Student: The target is a UPF0033 domain-containing protein from Sulfolobaceae: MKVIKADGVCPMVVMDVFKEWNSLSEGQQEEILISTDWEAAALELEKWCKETGNEYEGYNKEGDRFNVKIRLVKKQLI

The starting binder is a nanobody: DVQLVESGGGLVQAGGSLRLSCAASGFTSGKAIDYWGRQAPGKGREWVSGIIVSSGVTAYASSVKGRFTISRDNAKNTLYLQMNNLKPEDTALYYCARFLARGGVAYQYWGQGTQVTVSS

How does it sit?

Tutor: Every structure and change in binding here is predicted rather than measured. Numbering is sequential along each chain, and residues are the binder's unless marked as the target's.

In CDR1, K31 forms a salt bridge with target E51, while I33 and Y35 meet target F18. CDR2 covers target P11, M12 and M15. In CDR3, F99 nestles against target F18, W21, W48 and T52, and the loop's backbone hydrogen-bonds to that of target E51, T52 and G53.

Student: In brief, what do G50F, I52T and A101D do to binding?

Tutor: A large predicted decline from the start, with no reliable placement. G50 only grazes target M15, I52 rests on target P11 and M15, and A101 meets target E51 and T52. Crowding, lost hydrophobic contact or repulsion between acids could each contribute.

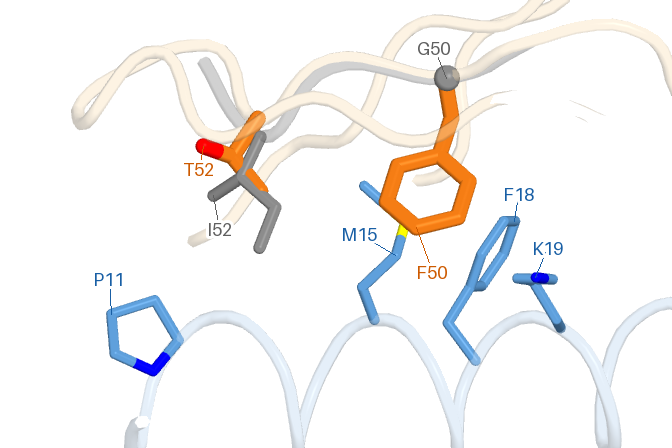
G50F and I52T overlaid on the earlier pose, with old side chains gray, new ones orange, and target P11, M15, F18 and K19 blue. These views use one predicted model apiece and draw its polar contacts as dashes; the text counts only contacts that most of the models share.

Student: Which ranks higher, the start or K31Q, I52V and F99E?

Tutor: The start is predicted to bind far more strongly. The variant has no dependable pose. It gives up the lysine's salt bridge and puts a charge where F99 sits among target aromatics, which is probably costly, though neither effect is isolated.

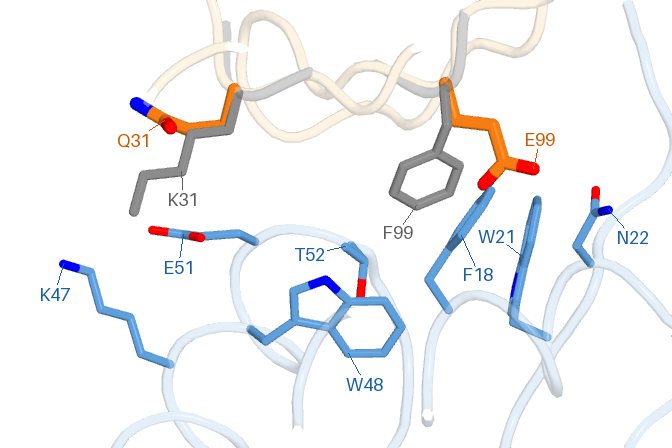
F99E and K31Q on the earlier pose, near target F18, W21, W48 and E51.

Student: Do I52V and G104K loosen the hold?

Tutor: Yes, the predicted hold drops sharply, leaving the docking uncertain. G104 makes backbone hydrogen bonds with target E51 and G53, perhaps using a conformation that only glycine adopts easily. Valine also shortens a hydrophobic side chain in CDR2.

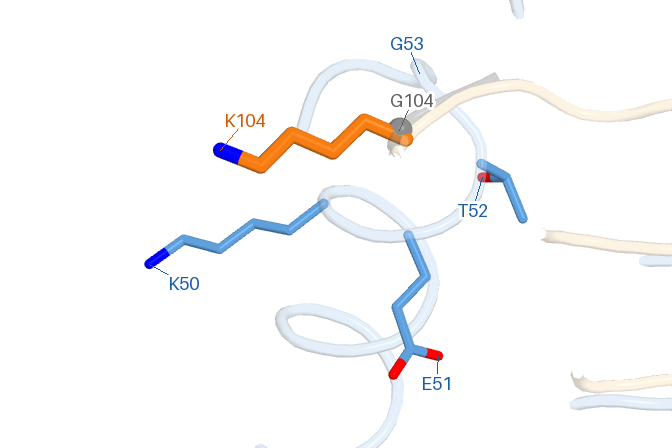
G104K beside target K50, E51, T52 and G53.

Student: What comes of G30E and A101G?

Tutor: Improvement, as modelled, making this the best design so far. Position 30 has no lasting contact before or after. G101 eases away from target E51 and T52, while R102 gains a backbone hydrogen bond to target E51 and S55 meets target P11. Glycine may let CDR3 settle better, but neither substitution is tested alone.

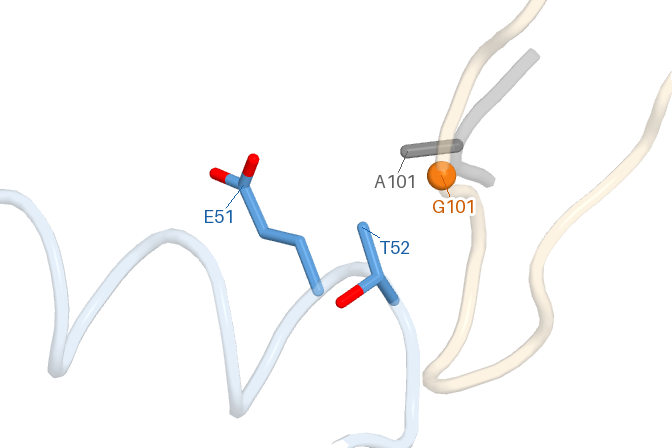
A101G beside target E51 and T52.

Student: How does T58Y rank against that design?

Tutor: They look equivalent in predicted binding, so T58 stays. Either residue only brushes target M12, suggesting the ring has little to grip. A59 loses its contact with target M15 at no evident cost.

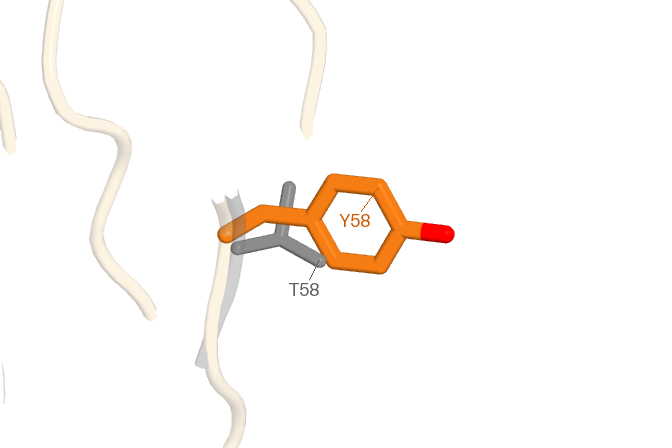
T58Y, with no target residue close enough to draw.

Student: Do Y35V and Q108F weaken binding?

Tutor: Yes, greatly in the prediction, and no trustworthy pose emerges. Y35 lies on target F18, Q108 lies on target W21 and L77, and both hydrogen-bond to target N22. Neither new side chain can supply such a bond.

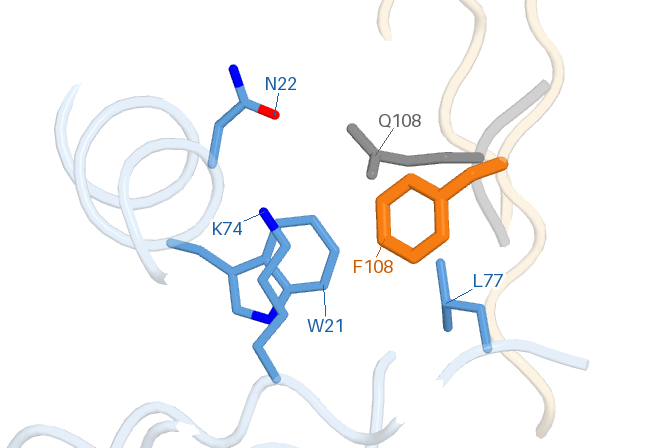
Q108F on the earlier pose, near target W21, N22, K74 and L77.

Student: Sum up Y35L, S55T and G104E.

Tutor: A steep computed decline, without a settled pose. Leucine removes the ring beside target F18, threonine adds bulk by target P11, and glutamate replaces a glycine bonded to the backbone of acidic target E51. Their effects cannot be separated.

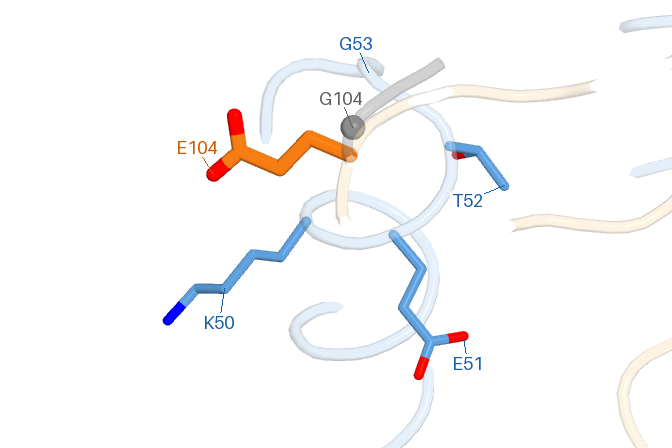
G104E on the earlier pose, near target K50, E51, T52 and G53.

Student: Which binds better, G104Y with A106W or the best design so far?

Tutor: The best design so far, by a wide predicted margin. The variant cannot be placed reliably. A106 fits against target W21 and T52 and, like G104, bonds backbone to backbone with the target. Two bulky rings may prevent that close approach.

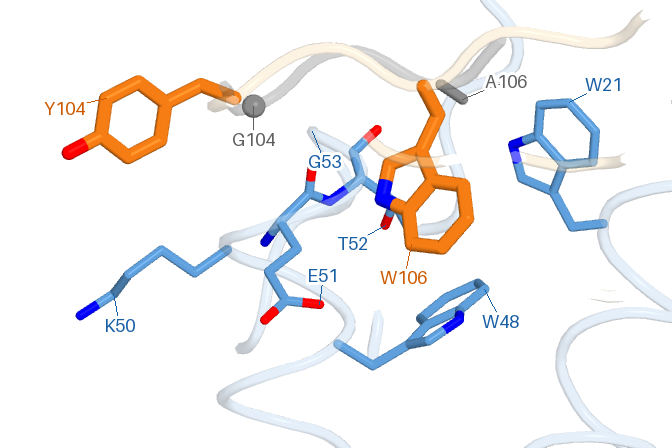
G104Y and A106W on the earlier pose, near target W21, W48, E51 and T52.

Student: Is the hold reduced by F99D and V105I?

Tutor: Yes, it is predicted to be far weaker, with no clear pose. Isoleucine could in principle keep V105's backbone bond to target E51, so the likelier trouble is aspartate, which is costly to strip of water and bury among aromatic rings.

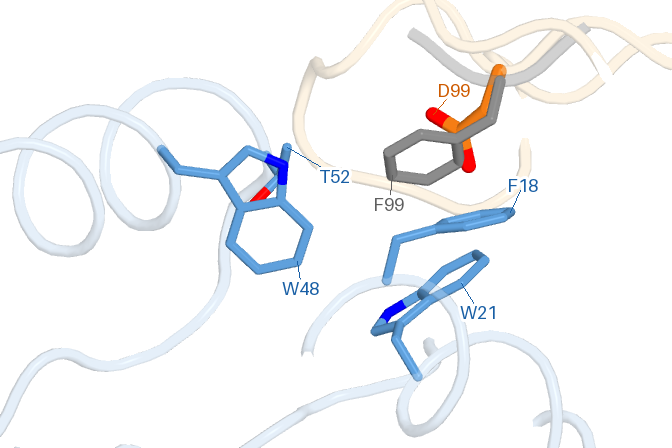
F99D on the earlier pose, near target F18, W21, W48 and T52.

Student: What is the short verdict on F99I, G103T and G104E?

Tutor: Much weaker modelled binding, and an unresolved pose. Isoleucine stays hydrophobic but lacks F99's flat ring. G103 hardly meets target E51, yet replacing it along with G104 may restrict the loop's turn.

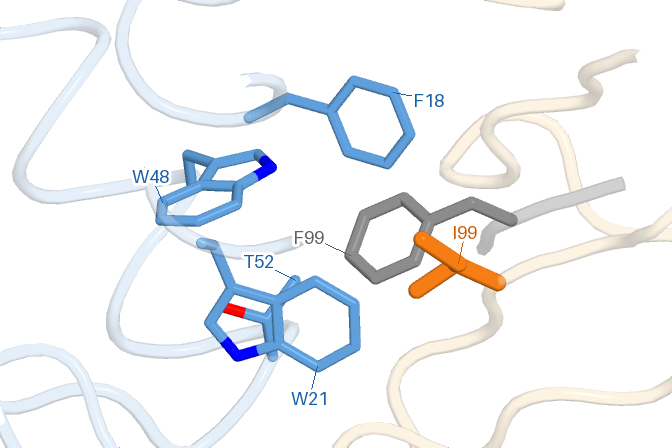
F99I among target F18, W21, W48 and T52.

Student: Rank K31F against the best design so far.

Tutor: The variant is predicted to bind more strongly and is carried forward. Lysine's salt bridge with target E51 gives way to a ring lying against target V14, K47, W48 and E51, and E30 gains a salt bridge with target K47. Long charged side chains have carbon stems that can support a ring, so broader packing plausibly outweighs the lost pairing.

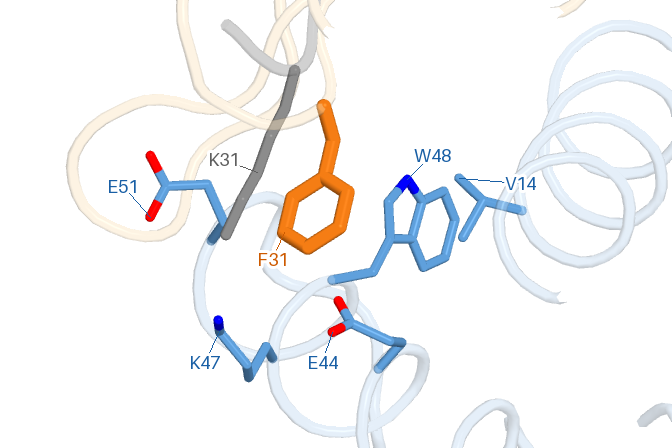
K31F beside target V14, E44, K47, W48 and E51.

Student: Do G50F and Q108V loosen the grip?

Tutor: Yes, severely in the model, which finds no convincing placement. Phenylalanine may not fit where G50 skims target M15. Valine's side chain cannot replace Q108's hydrogen bond to target N22 and may fall short of target W21.

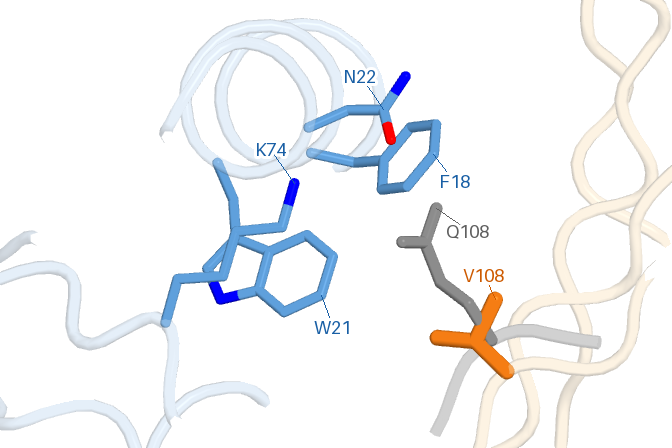
Q108V on the earlier pose, near target F18, W21, N22 and K74.

Student: What effect do S55D, V57T and T58I have?

Tutor: None to speak of in the prediction, so they are not kept. D55 eases off target P11, T57 covers target P11 and M12 as valine does, and position 58 still only skims target M12. I52 trades target P11 for V14.

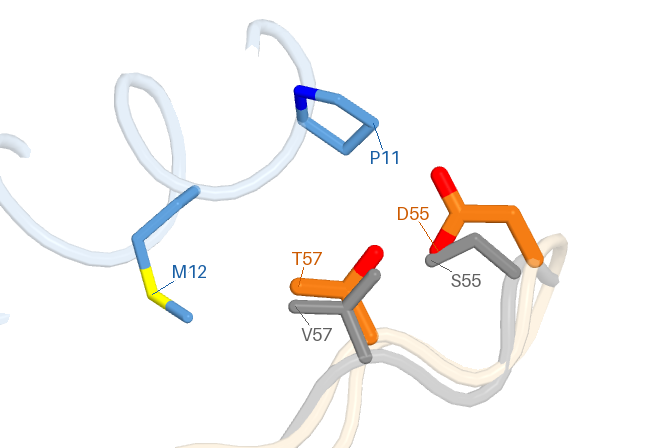
V57T and S55D beside target P11 and M12.

Student: How does Y35N with G101R rank?

Tutor: Far below the best design so far in predicted binding, with the pose in doubt. Asparagine removes the ring that meets target F18, while arginine may crowd the spot where G101 passes target E51 and T52.

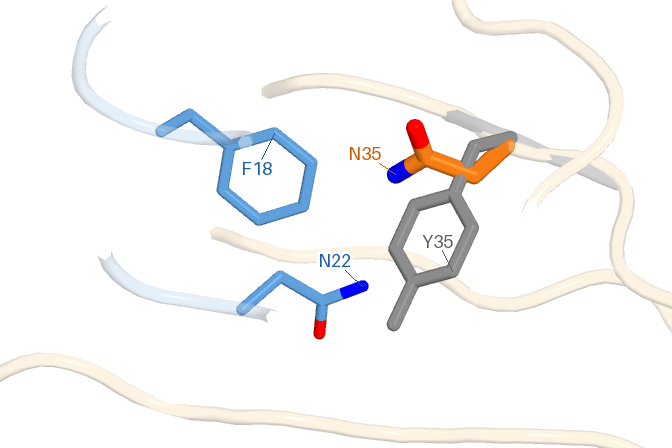
Y35N on the earlier pose, near target F18 and N22.

Student: Does S55D alone reduce the hold?

Tutor: No, the modelled hold is about the same, and S55 stays. Aspartate makes less contact with target P11 than serine does, suggesting that contact matters little.

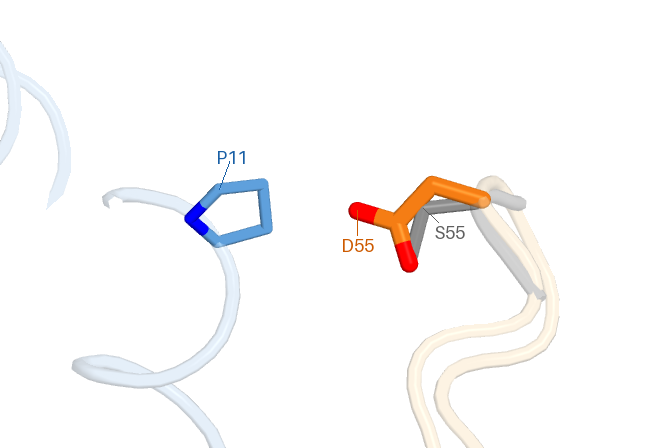
S55D beside target P11.

Student: Briefly, what follows from A59M and G101S?

Tutor: A predicted decline. Methionine keeps alanine's contact with target M15 and adds target K19, and serine presses closer to target E51 and T52. But R102 loses its backbone bond to target E51, F31 leaves target V14 and S55 leaves target P11. The added bulk may shift the binder.

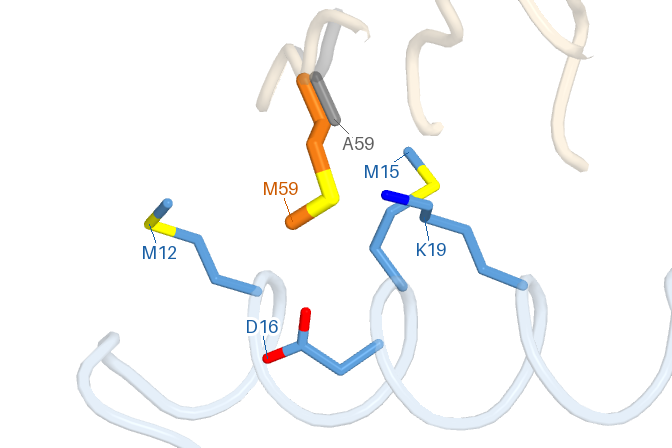
A59M near target M12, M15, D16 and K19.

Student: Which is stronger, S55D with V57T or the best design so far?

Tutor: Neither, as computed, so nothing changes. Threonine, similar to valine in shape, keeps target P11 and M12 covered. D55 only grazes target P11, and I52 loses target M15 without apparent penalty.

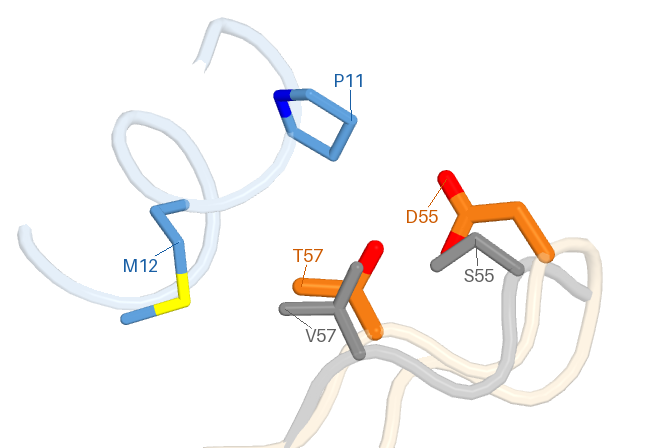
V57T and S55D near target P11 and M12.

Student: Do T28I, S55D and V57T weaken the hold?

Tutor: No, the predicted hold becomes firmer, and all three are kept. Positions 55 and 57 retain their contacts, while E30 loses its salt bridge and F31 leaves target V14. Only T28I separates this from the previous variant, yet neither residue at 28 has a lasting target contact, so the contacts do not explain the gain.

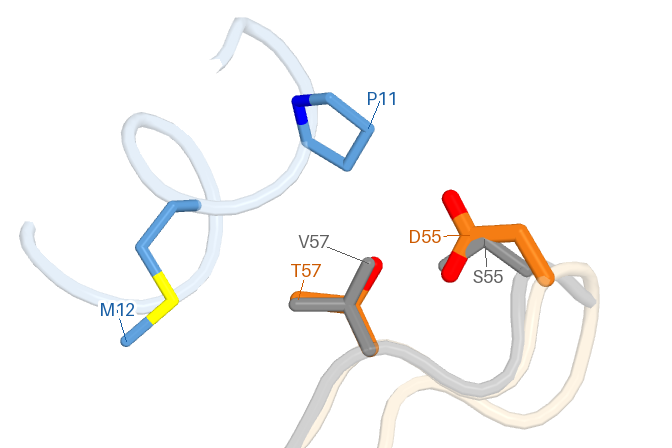
V57T and S55D alongside target P11 and M12.

Student: Give F31T a short verdict.

Tutor: A modelled decline, so F31 stays. The ring spans target E44, K47, W48 and E51, whereas threonine reaches only E51, and I52 and D55 both lose target P11. This supports the value of broad packing at 31.

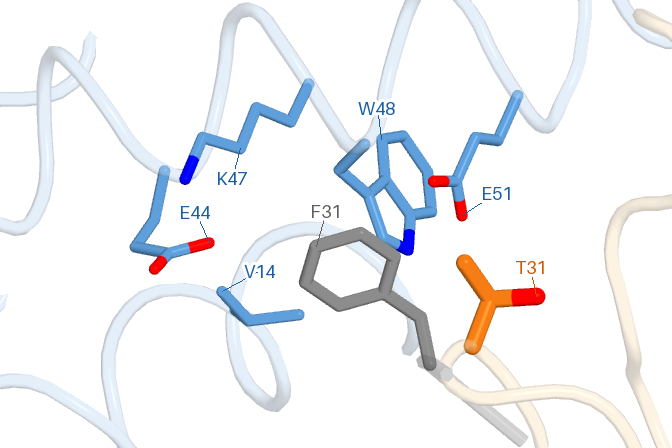
F31T near target V14, E44, K47, W48 and E51.

Student: Which design is best overall?

Tutor: The one carrying T28I, G30E, K31F, S55D, V57T and A101G, predicted to bind far better than the start, with a confidently modelled interface: DVQLVESGGGLVQAGGSLRLSCAASGFISEFAIDYWGRQAPGKGREWVSGIIVSDGTTAYASSVKGRFTISRDNAKNTLYLQMNNLKPEDTALYYCARFLGRGGVAYQYWGQGTQVTVSS

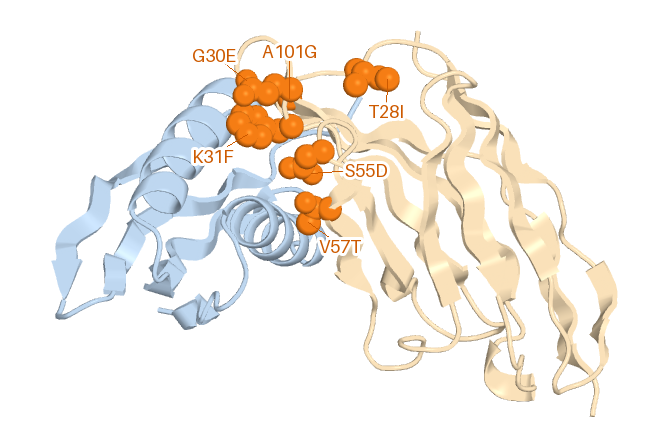
The final complex, with the target pale blue, the binder pale orange and side chains that differ from the start as orange spheres.

Student: What does this target want from a binder?

Tutor: The predictions favor phenylalanine at 31, against target W48 and its charged neighbours, over lysine or threonine. That is the clearest lesson, since single substitutions support it.

From combined substitutions, they also favor keeping F99 among the target's aromatics, Y35 on target F18, hydrophobic I52 by target P11 and M15, and Q108 bonded to target N22. Small residues at 101, 104 and 106 seem to let CDR3 pair with the backbone of target E51 to G53. Positions 55, 57 and 58 look more tolerant. The predictions argue against charge at 99, losing the ring at 35, and bulk at 50 or along that close stretch of CDR3.